Side-chain swaps in an antibody Fv modelled against a DUF1476 domain-containing protein

The target is a bacterial DUF1476 domain-containing protein.

Target sequence: MTTFDEREQGFERKFAHDQELEFKATARRNRLLGEWAAGLMGLATAEEYARAVVKSDFEQPGDEDVLRKVFEDLKGAGVSTTEGEVRMKMAELLAQAREQIKSE

Starting Fv, numbered sequentially along each chain: VH: QVQLVESGGGSVQPGRSLRLSCEASGFTFSNYSMHWVRQPPGKGLEWVSSISGGGGSTAYADSVKGRFTISRDNARNSLYLQMNSLRLEDTAFYYCAKIFLFGGSSGKVQDYWGQGTLVTVSS VL: QSVLTQPPSASGTPGQRVTISCSGSSSNSDFLGVYWYQQLPGTAPKLLIYRNNKRPSGVPDRFSGSRSGTSASLAISGLRSEDEADYYCAAIEFSEDFLPVFGTGTKVTVL

Computed backbone of the complex, before any changes:
Amino acid sequence: MTTFDEREQGFERKFAHDQELEFKATARRNRLLGEWAAGLMGLATAEEYARAVVKSDFEQPGDEDVLRKVFEDLKGAGVSTTEGEVRMKMAELLAQAREQIKSE
Amino acid sequence: QVQLVESGGGSVQPGRSLRLSCEASGFTFSNYSMHWVRQPPGKGLEWVSSISGGGGSTAYADSVKGRFTISRDNARNSLYLQMNSLRLEDTAFYYCAKIFLFGGSSGKVQDYWGQGTLVTVSS
Amino acid sequence: QSVLTQPPSASGTPGQRVTISCSGSSSNSDFLGVYWYQQLPGTAPKLLIYRNNKRPSGVPDRFSGSRSGTSASLAISGLRSEDEADYYCAAIEFSEDFLPVFGTGTKVTVL
Repeated sequence: MTTFDEREQGFERKFAHDQELEFKATARRNRLLGEWAAGLMGLATAEEYARAVVKSDFEQPGDEDVLRKVFEDLKGAGVSTTEGEVRMKMAELLAQAREQIKSE
Repeated sequence: QVQLVESGGGSVQPGRSLRLSCEASGFTFSNYSMHWVRQPPGKGLEWVSSISGGGGSTAYADSVKGRFTISRDNARNSLYLQMNSLRLEDTAFYYCAKIFLFGGSSGKVQDYWGQGTLVTVSS
Repeated sequence: QSVLTQPPSASGTPGQRVTISCSGSSSNSDFLGVYWYQQLPGTAPKLLIYRNNKRPSGVPDRFSGSRSGTSASLAISGLRSEDEADYYCAAIEFSEDFLPVFGTGTKVTVL
């Protein structure tokens, strides 16, 4: 029987190696992030913003570009936040996205 | 070198079942999502179903939901498609594929397709 | 499910440029990126273009892709007889499930 730590690490390594699962988890994370940020900015349609966040990461993959986009948009709308807070939210939402995909 | 070899095609009457198999070699099979794509003779490609590397996530085209079941046996490097309640419109070449469409920022940009197996549904 | 529409055929003489369109269902494109496949007679499809305009290693630079909104295009410059094949666009549908979708296909004839 593996320890809890070994099972969790094994799942994360396997999940990260499957390019399609990782693509879907990242895309879902970006949608969730966009919905969260749209809520803070008071946007009328969160779906349009979330779509833009997902598409920006697809065109230029990498968490730093997504972080910069969302952080700058939040600052531009007068929302009080830091890059560190957005980065922590991104990590939280990625874990949530992976769990949602696992239960589907 | 990567190989995907389909088998299990044949002629059956409507309402019957077939099970397709795909044997994979030349890559770490369990690390990759796999797909079934079909092509009616003389017509275009249609995505049918997908399964994640570990087997825990599946997806199906609307046209086959409830009738087809995708599965895999990672110990045998095998992909399967169980096709129940077959219809005339299921007649096609069925391809087993490792498709790059979902490829991330790393890894090789390469598709691998089998040569296809023909399923004919007729009375 | 979404549909990617292509013209059923296109033709050209050797040396000419042939262009194949691929159109989504709406102006608010629900697709993340466009891919192109070549299928020579009696063979499985081969990836030609990925993520709108990128070529895998080994694909000649006379094949190029572009995208504007819900429309995409494959261009074959310097048409050769070996380019006679069926060509399919494909995409990832922007939805909860991110499903693959193939285009209706275009037969290219070299005259």

All structures and effects described here come from prediction, and no binding has been measured.

The first mutant carries VH S106V in CDR-H3, and the predicted effect is strongly negative. In the starting design, the backbone of VH Ser106 hydrogen bonds to target Gln19. With valine there, the Fv has no reliable placement on the target. Valine keeps the same backbone atoms, so its branched side chain may disturb the shape of the loop.

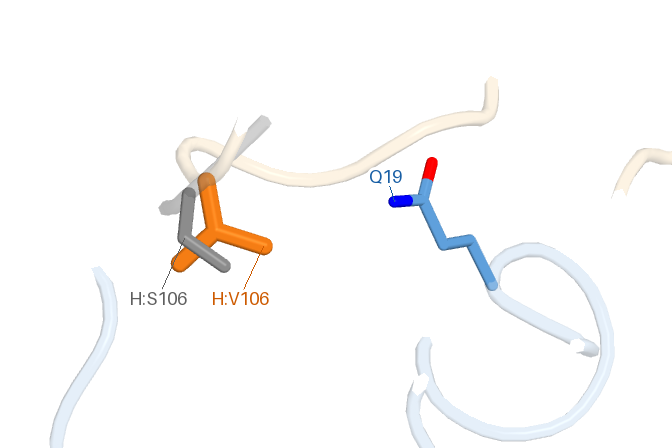
VH S106V beside target Gln19, with the old side chain in gray, the new one in orange and the target's residues in blue. Only one of the repeated predictions is pictured each time, with dashes for its possible hydrogen bonds; some don't hold up in repeat predictions, and the text doesn't count them.

VL D30Y, in CDR-L1, scores far below the starting design. VL Asp30 forms a salt bridge with target Arg51, whereas the tyrosine mutant gives no dependable model of the complex. The swap removes a charge and adds a large ring, and the bulk may matter more than the lost ion pair.

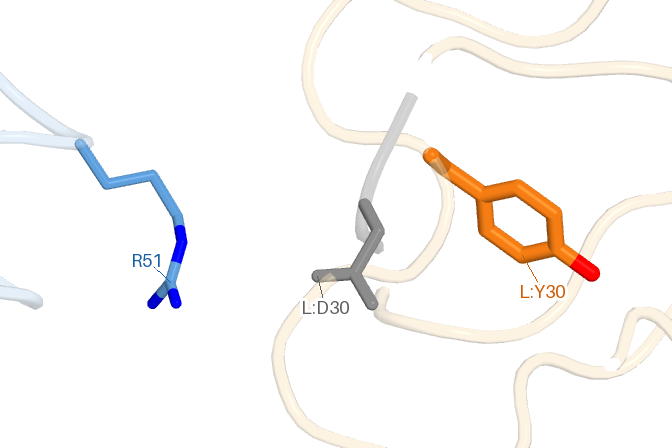
VL D30Y shown with target Arg51.

Together, VL L32F and VL E96R are predicted to be harmful. VL Leu32 in CDR-L1 rests on a hydrophobic patch of target Phe23, Val54 and Phe58, and VL Glu96 in CDR-L3 pairs with target Arg31. The mutant's binding mode is uncertain. Phenylalanine could crowd the patch and arginine could repel target Arg31, but the two effects cannot be separated.

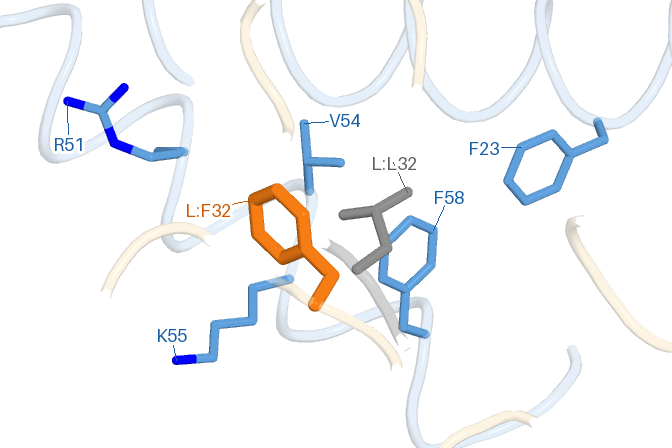
VL L32F among target Phe23, Arg51, Val54, Lys55 and Phe58.

With VL F94L in CDR-L3, predicted affinity is essentially unchanged. VL Phe94 lies against target Arg51 and Val54. Leucine keeps both contacts and also reaches target Lys55, while the salt bridge from VL Asp30 to target Arg51 disappears. An aliphatic side chain seems able to cover this helical surface, and the starting design is retained.

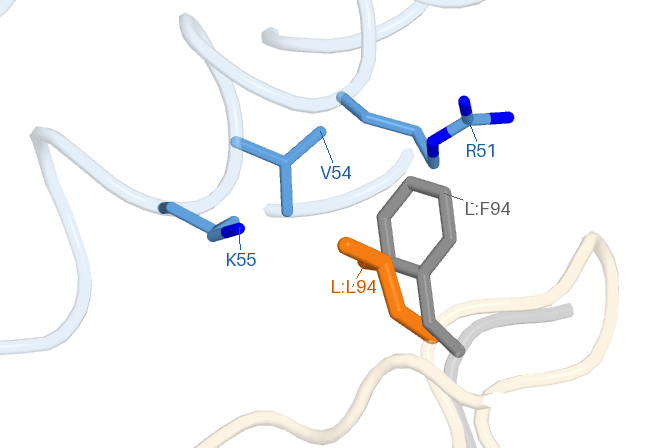
VL F94L next to target Arg51, Val54 and Lys55.

The modelled interaction gets stronger with VL F94Y. Tyrosine lies on target Arg51 and Val54 just as phenylalanine does. Next door, the backbone of VL Ser95 gains a hydrogen bond to target Arg31, although VH Ser33 loses one to target Glu20. A ring with a polar tip may suit a hydrophobic spot bordered by arginines. This mutant becomes the best design so far.

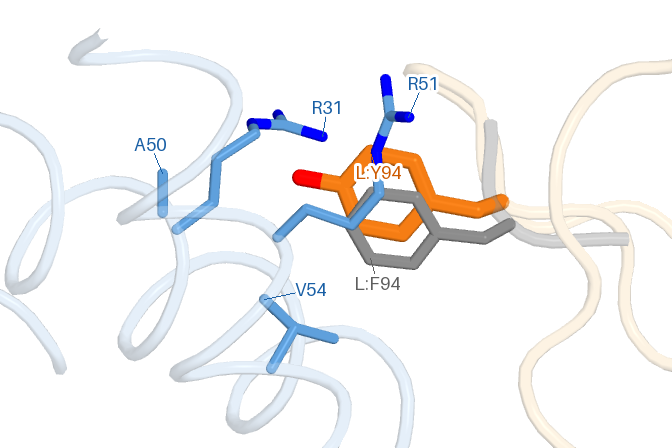
VL F94Y with target Arg31, Ala50, Arg51 and Val54.

VH S57E, in CDR-H2, is predicted to be harmless but no improvement. VH Ser57 only grazes target Leu21 and Ile101, and the longer glutamate makes fuller contact with both. Placing a carboxylate by nonpolar residues may offset that extra contact. The swap is not kept.

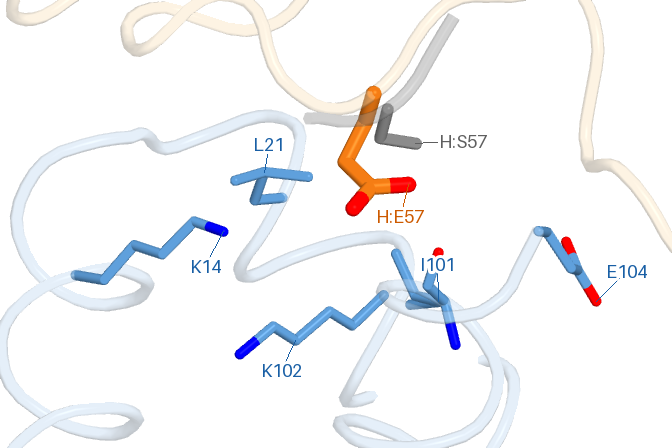
VH S57E near target Lys14, Leu21, Ile101, Lys102 and Glu104.

Combining VH S33E with VL Y94I gives a much lower predicted affinity. VH Ser33 in CDR-H1 hydrogen bonds to target Asp18 and touches target Glu20, while VL Tyr94 covers target Arg51 and Val54. The mutant cannot be placed with confidence. A glutamate beside two acidic residues is a plausible cause, but branched isoleucine may also fit CDR-L3 poorly.

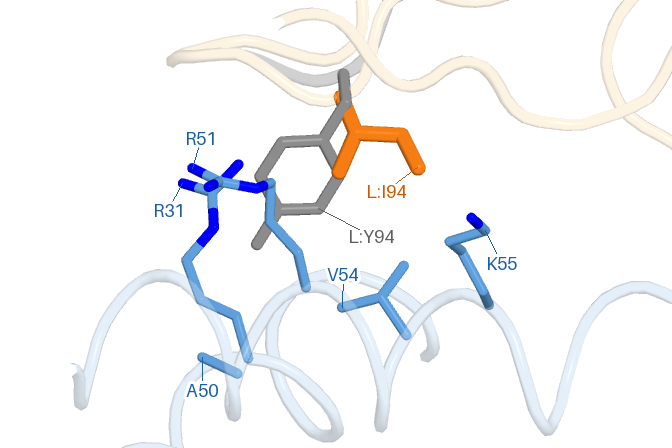
VL Y94I shown with target Arg31, Ala50, Arg51, Val54 and Lys55.

VH A59L in CDR-H2 scores about level with the best design so far. VH Ala59 has no consistent contact with the target, and leucine just brushes target Lys24. The backbone hydrogen bond from VL Ser95 to target Arg31 is lost. The position appears too peripheral for the added bulk to help, and alanine stays.

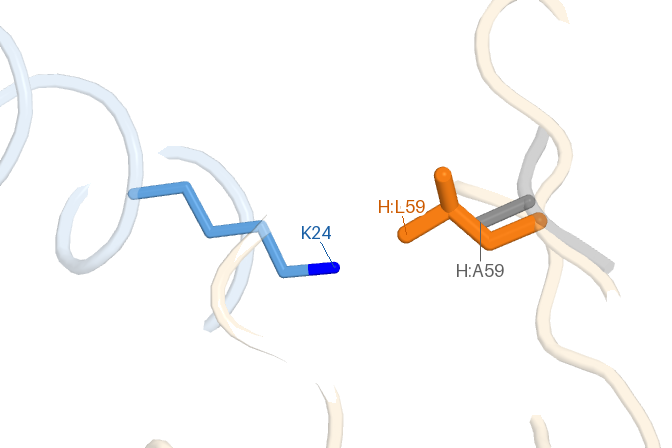
VH A59L beside target Lys24.

For VH F102Y paired with VL Y94D, the predicted effect is sharply negative. VH Phe102 in CDR-H3 sits against target Glu20, Phe23 and Lys24, and VL Tyr94 against target Arg51 and Val54. No trustworthy complex emerges for the mutant. Replacing a ring with a short, charged aspartate beside target Val54 is chemically the larger change, though this pair alone cannot assign the cause.

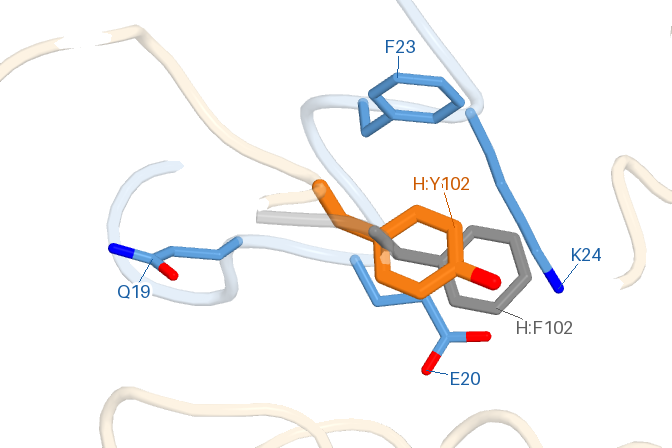
VH F102Y with target Gln19, Glu20, Phe23 and Lys24.

The modelled interaction gets much weaker when VH S33L is combined with VL Y94P. Leucine cannot offer the hydroxyl that VH Ser33 presents near target Asp18 and Glu20. Proline removes the ring that covers target Arg51 and Val54, and it constrains the CDR-L3 backbone. Either could contribute, and the mutant's position on the target is too uncertain to say more.

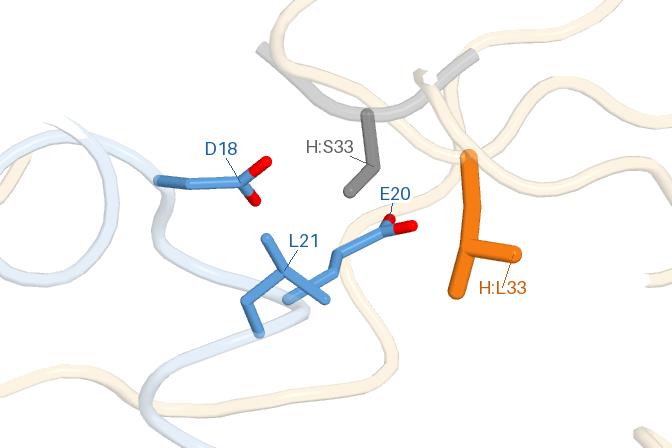
VH S33L next to target Asp18, Glu20 and Leu21.

VL R51L, in CDR-L2, lowers the predicted affinity. VL Arg51 lies against target Phe58, which leucine hardly reaches. Arginine is long and its flat, charged end can interact favorably with an aromatic ring, so hydrophobicity alone may be a poor substitute. The arginine is retained.

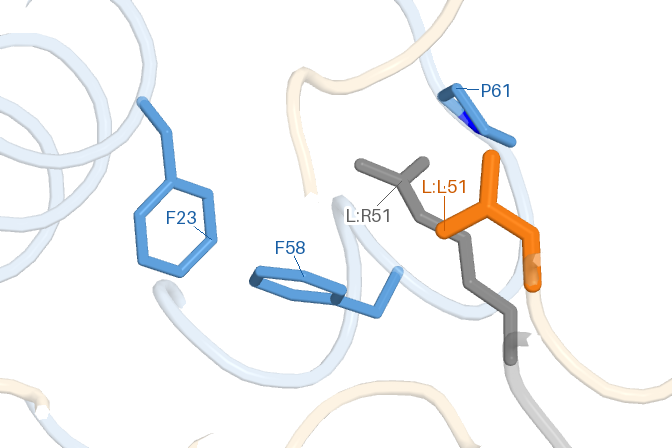
VL R51L near target Phe23, Phe58 and Pro61.

VH T58Y, in CDR-H2, is predicted to be helpful. VH Thr58 makes no lasting contact, but tyrosine settles against target Ser103, near the C terminus, and hydrogen bonds to it through its own backbone. VH Gly56 gains a backbone-to-backbone bond with the same serine, and VL Phe98 now contacts target Val54. The ring probably helps hold the target's tail along the loop. The best design so far now carries VH T58Y as well as VL F94Y.

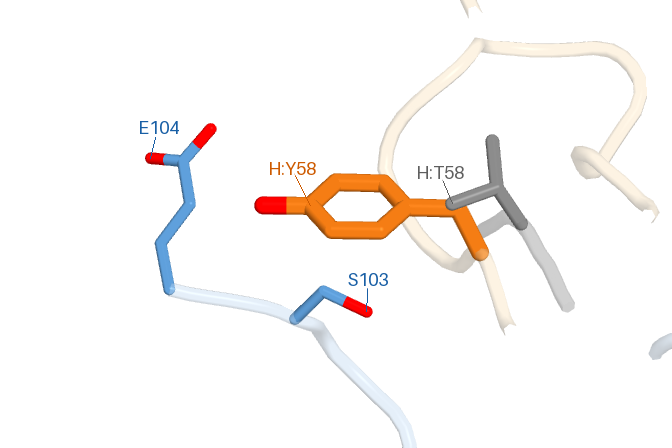
VH T58Y with target Ser103 and Glu104.

A mutant with both VL R51V and VL F98W scores far below the best design so far. VL Arg51 contacts target Phe58 and hydrogen bonds to its backbone. Valine loses that bond but touches target Phe58 and Glu59. In CDR-L3, tryptophan keeps the contacts of VL Phe98 with target Ala27 and Val54, exchanging target Arg31 for Phe23. VL Asn52 gains a hydrogen bond to target Glu59, but VL Arg67 comes close to the like charge of target Lys55. VH Ser33, Gly56 and Ser57 lose hydrogen bonds to target Asp18, Ser103 and Ile101, respectively. These distant losses suggest that the Fv shifts, with neither swap singled out.

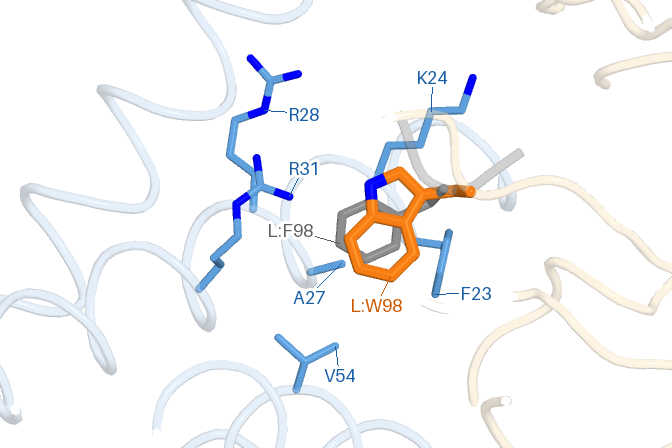
VL F98W among target Phe23, Lys24, Ala27, Arg28, Arg31 and Val54.

The predicted effect of VH Y58V is negative. Both the contact and the backbone hydrogen bond between VH Tyr58 and target Ser103 vanish, leaving valine with no regular partner. Valine resembles the original threonine in size and branching, which supports the idea that a larger side chain is needed to engage the tail. Tyrosine stays.

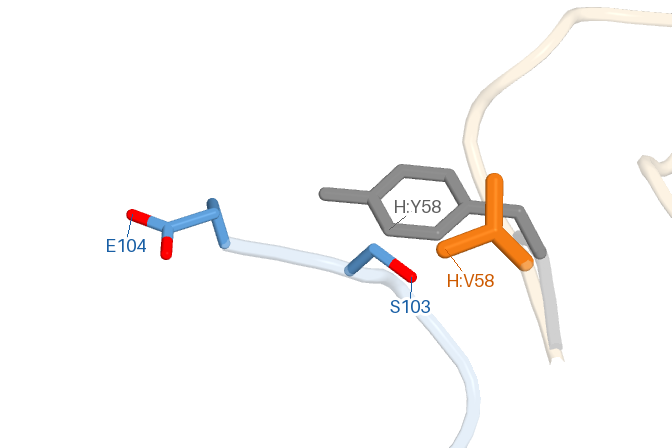
VH Y58V shown with target Ser103 and Glu104.

On its own, VH F102Y leaves the modelled interaction about as strong as before. Tyrosine keeps the contacts of phenylalanine with target Glu20, Phe23 and Lys24, while VH Ser33 loses a backbone hydrogen bond to target Asp18. The added hydroxyl seems tolerated but is not carried forward. This points to VL Y94D as the likelier problem in the earlier pair, although that pair lacked VH Tyr58.

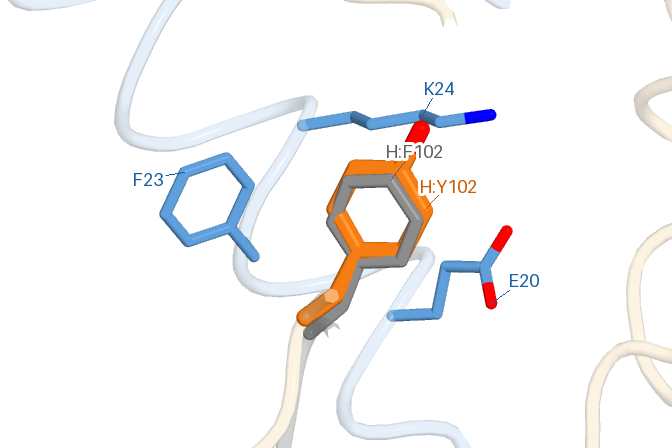
VH F102Y against target Glu20, Phe23 and Lys24.

VL F98S is predicted to be very harmful. VL Phe98 spans target Ala27, Arg31 and Val54, and with serine in its place the complex is no longer modelled convincingly. A small polar side chain probably leaves this largely nonpolar spot unfilled.

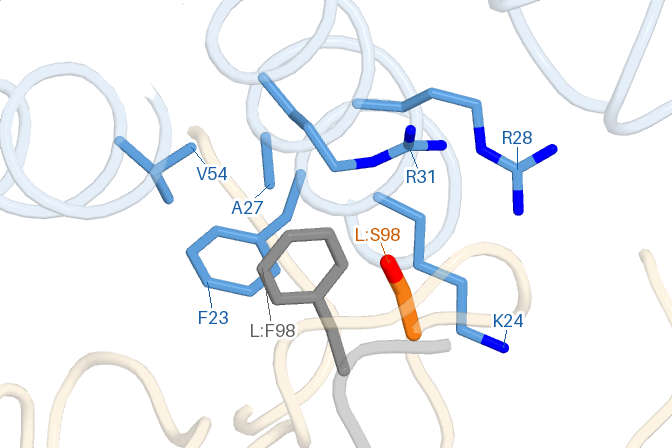
VL F98S with target Phe23, Lys24, Ala27, Arg28, Arg31 and Val54.

Predicted affinity is higher with VH S33Y and VL E96W together. VH Ser33 hydrogen bonds to target Asp18 and touches Glu20, and tyrosine trades those bonds for broad contact with target Asp18, Glu20, Leu21 and Lys24. VL Glu96 makes backbone hydrogen bonds to target Arg28 and Arg31. Tryptophan keeps the first and spreads over target Arg28, Arg31, Leu32 and Glu35. VL Tyr94 also gains a contact and a hydrogen bond with target Arg31. Against this, VH Ser52 leaves target Leu21, VH Phe102 leaves target Lys24, and VL Arg67 approaches target Lys55. Both rings may benefit from covering the nonpolar stems of charged residues, but their separate contributions are unknown. Both swaps enter the best design so far.

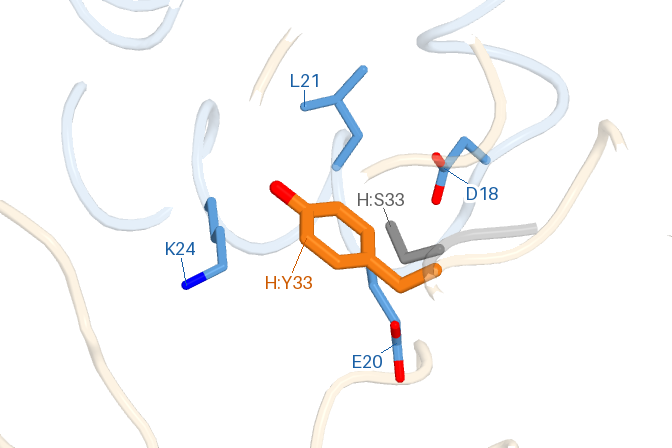
VH S33Y beside target Asp18, Glu20, Leu21 and Lys24.

VH G103I with VL D30G has a neutral predicted effect. In CDR-H3, VH Gly103 skims target Gln19, and isoleucine instead skims target Phe58. Glycine at VL position 30 gives up the salt bridges to target Arg51 and Lys55. However, VL Ser27 now hydrogen bonds to target Arg51, and VL Phe31 contacts target Arg51 and Val54. VL Leu32 loses target Val54, VL Arg51 loses its bond to the backbone of target Phe58, and VL Arg67 is no longer close to target Lys55. Neighbors in CDR-L1 appear to compensate for the missing aspartate. Neither swap is kept.

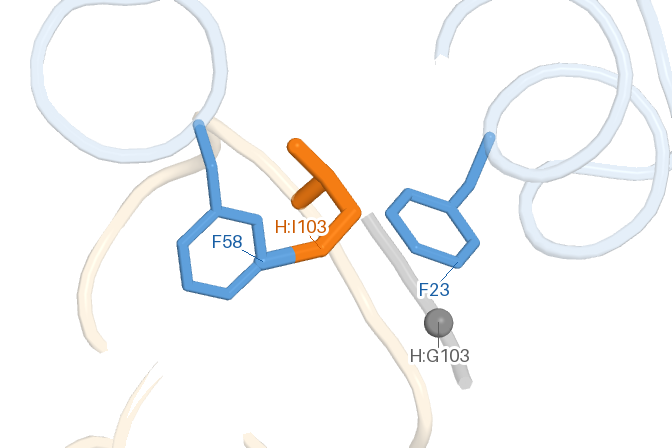
VH G103I with target Phe23 and Phe58, the old binder laid onto the new pose.

The best design overall carries VH S33Y, VH T58Y, VL F94Y and VL E96W. It scores far above the starting design, and its interface is predicted with confidence.

Final sequence: VH: QVQLVESGGGSVQPGRSLRLSCEASGFTFSNYYMHWVRQPPGKGLEWVSSISGGGGSYAYADSVKGRFTISRDNARNSLYLQMNSLRLEDTAFYYCAKIFLFGGSSGKVQDYWGQGTLVTVSS VL: QSVLTQPPSASGTPGQRVTISCSGSSSNSDFLGVYWYQQLPGTAPKLLIYRNNKRPSGVPDRFSGSRSGTSASLAISGLRSEDEADYYCAAIEYSWDFLPVFGTGTKVTVL

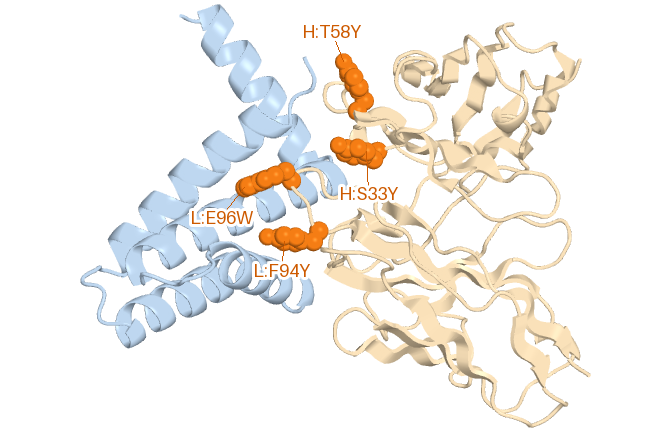
The whole final complex, with the target in pale blue, the binder in pale orange and the side chains that differ from the start as orange spheres.

Against this target, the predictions favor aromatic side chains spread over the helical surface. VL Leu32, Ile92 and Phe98 cover the hydrophobic patch formed by target Phe23, Ala27, Val54 and Phe58, with VL Arg51 against the Phe58 ring. VL position 94 does best with tyrosine, which contacts target Arg31, Arg51 and Val54, although leucine matches phenylalanine. VH position 102 accepts phenylalanine or tyrosine near target Glu20, and VH His35 hydrogen bonds to that glutamate. Tyrosine is preferred at VH position 58, against target Ser103. VH Tyr33, over target Asp18, Glu20, Leu21 and Lys24, and VL Trp96, over target Arg28, Arg31, Leu32 and Glu35, are supported as a pair. VL Asp30 complements target Arg51 and Lys55, but its salt bridges appear replaceable.

The predictions argue against serine at VL position 98, leucine at VL position 51, tyrosine at VL position 30, valine at VH position 106, and a small branched residue at VH position 58. Other swaps score poorly only in combination and are less certain liabilities: isoleucine, aspartate or proline at VL position 94, glutamate or leucine at VH position 33, VL L32F with E96R, and VL R51V with F98W. The larger side chains tried at VH positions 57 and 59 bring no predicted gain.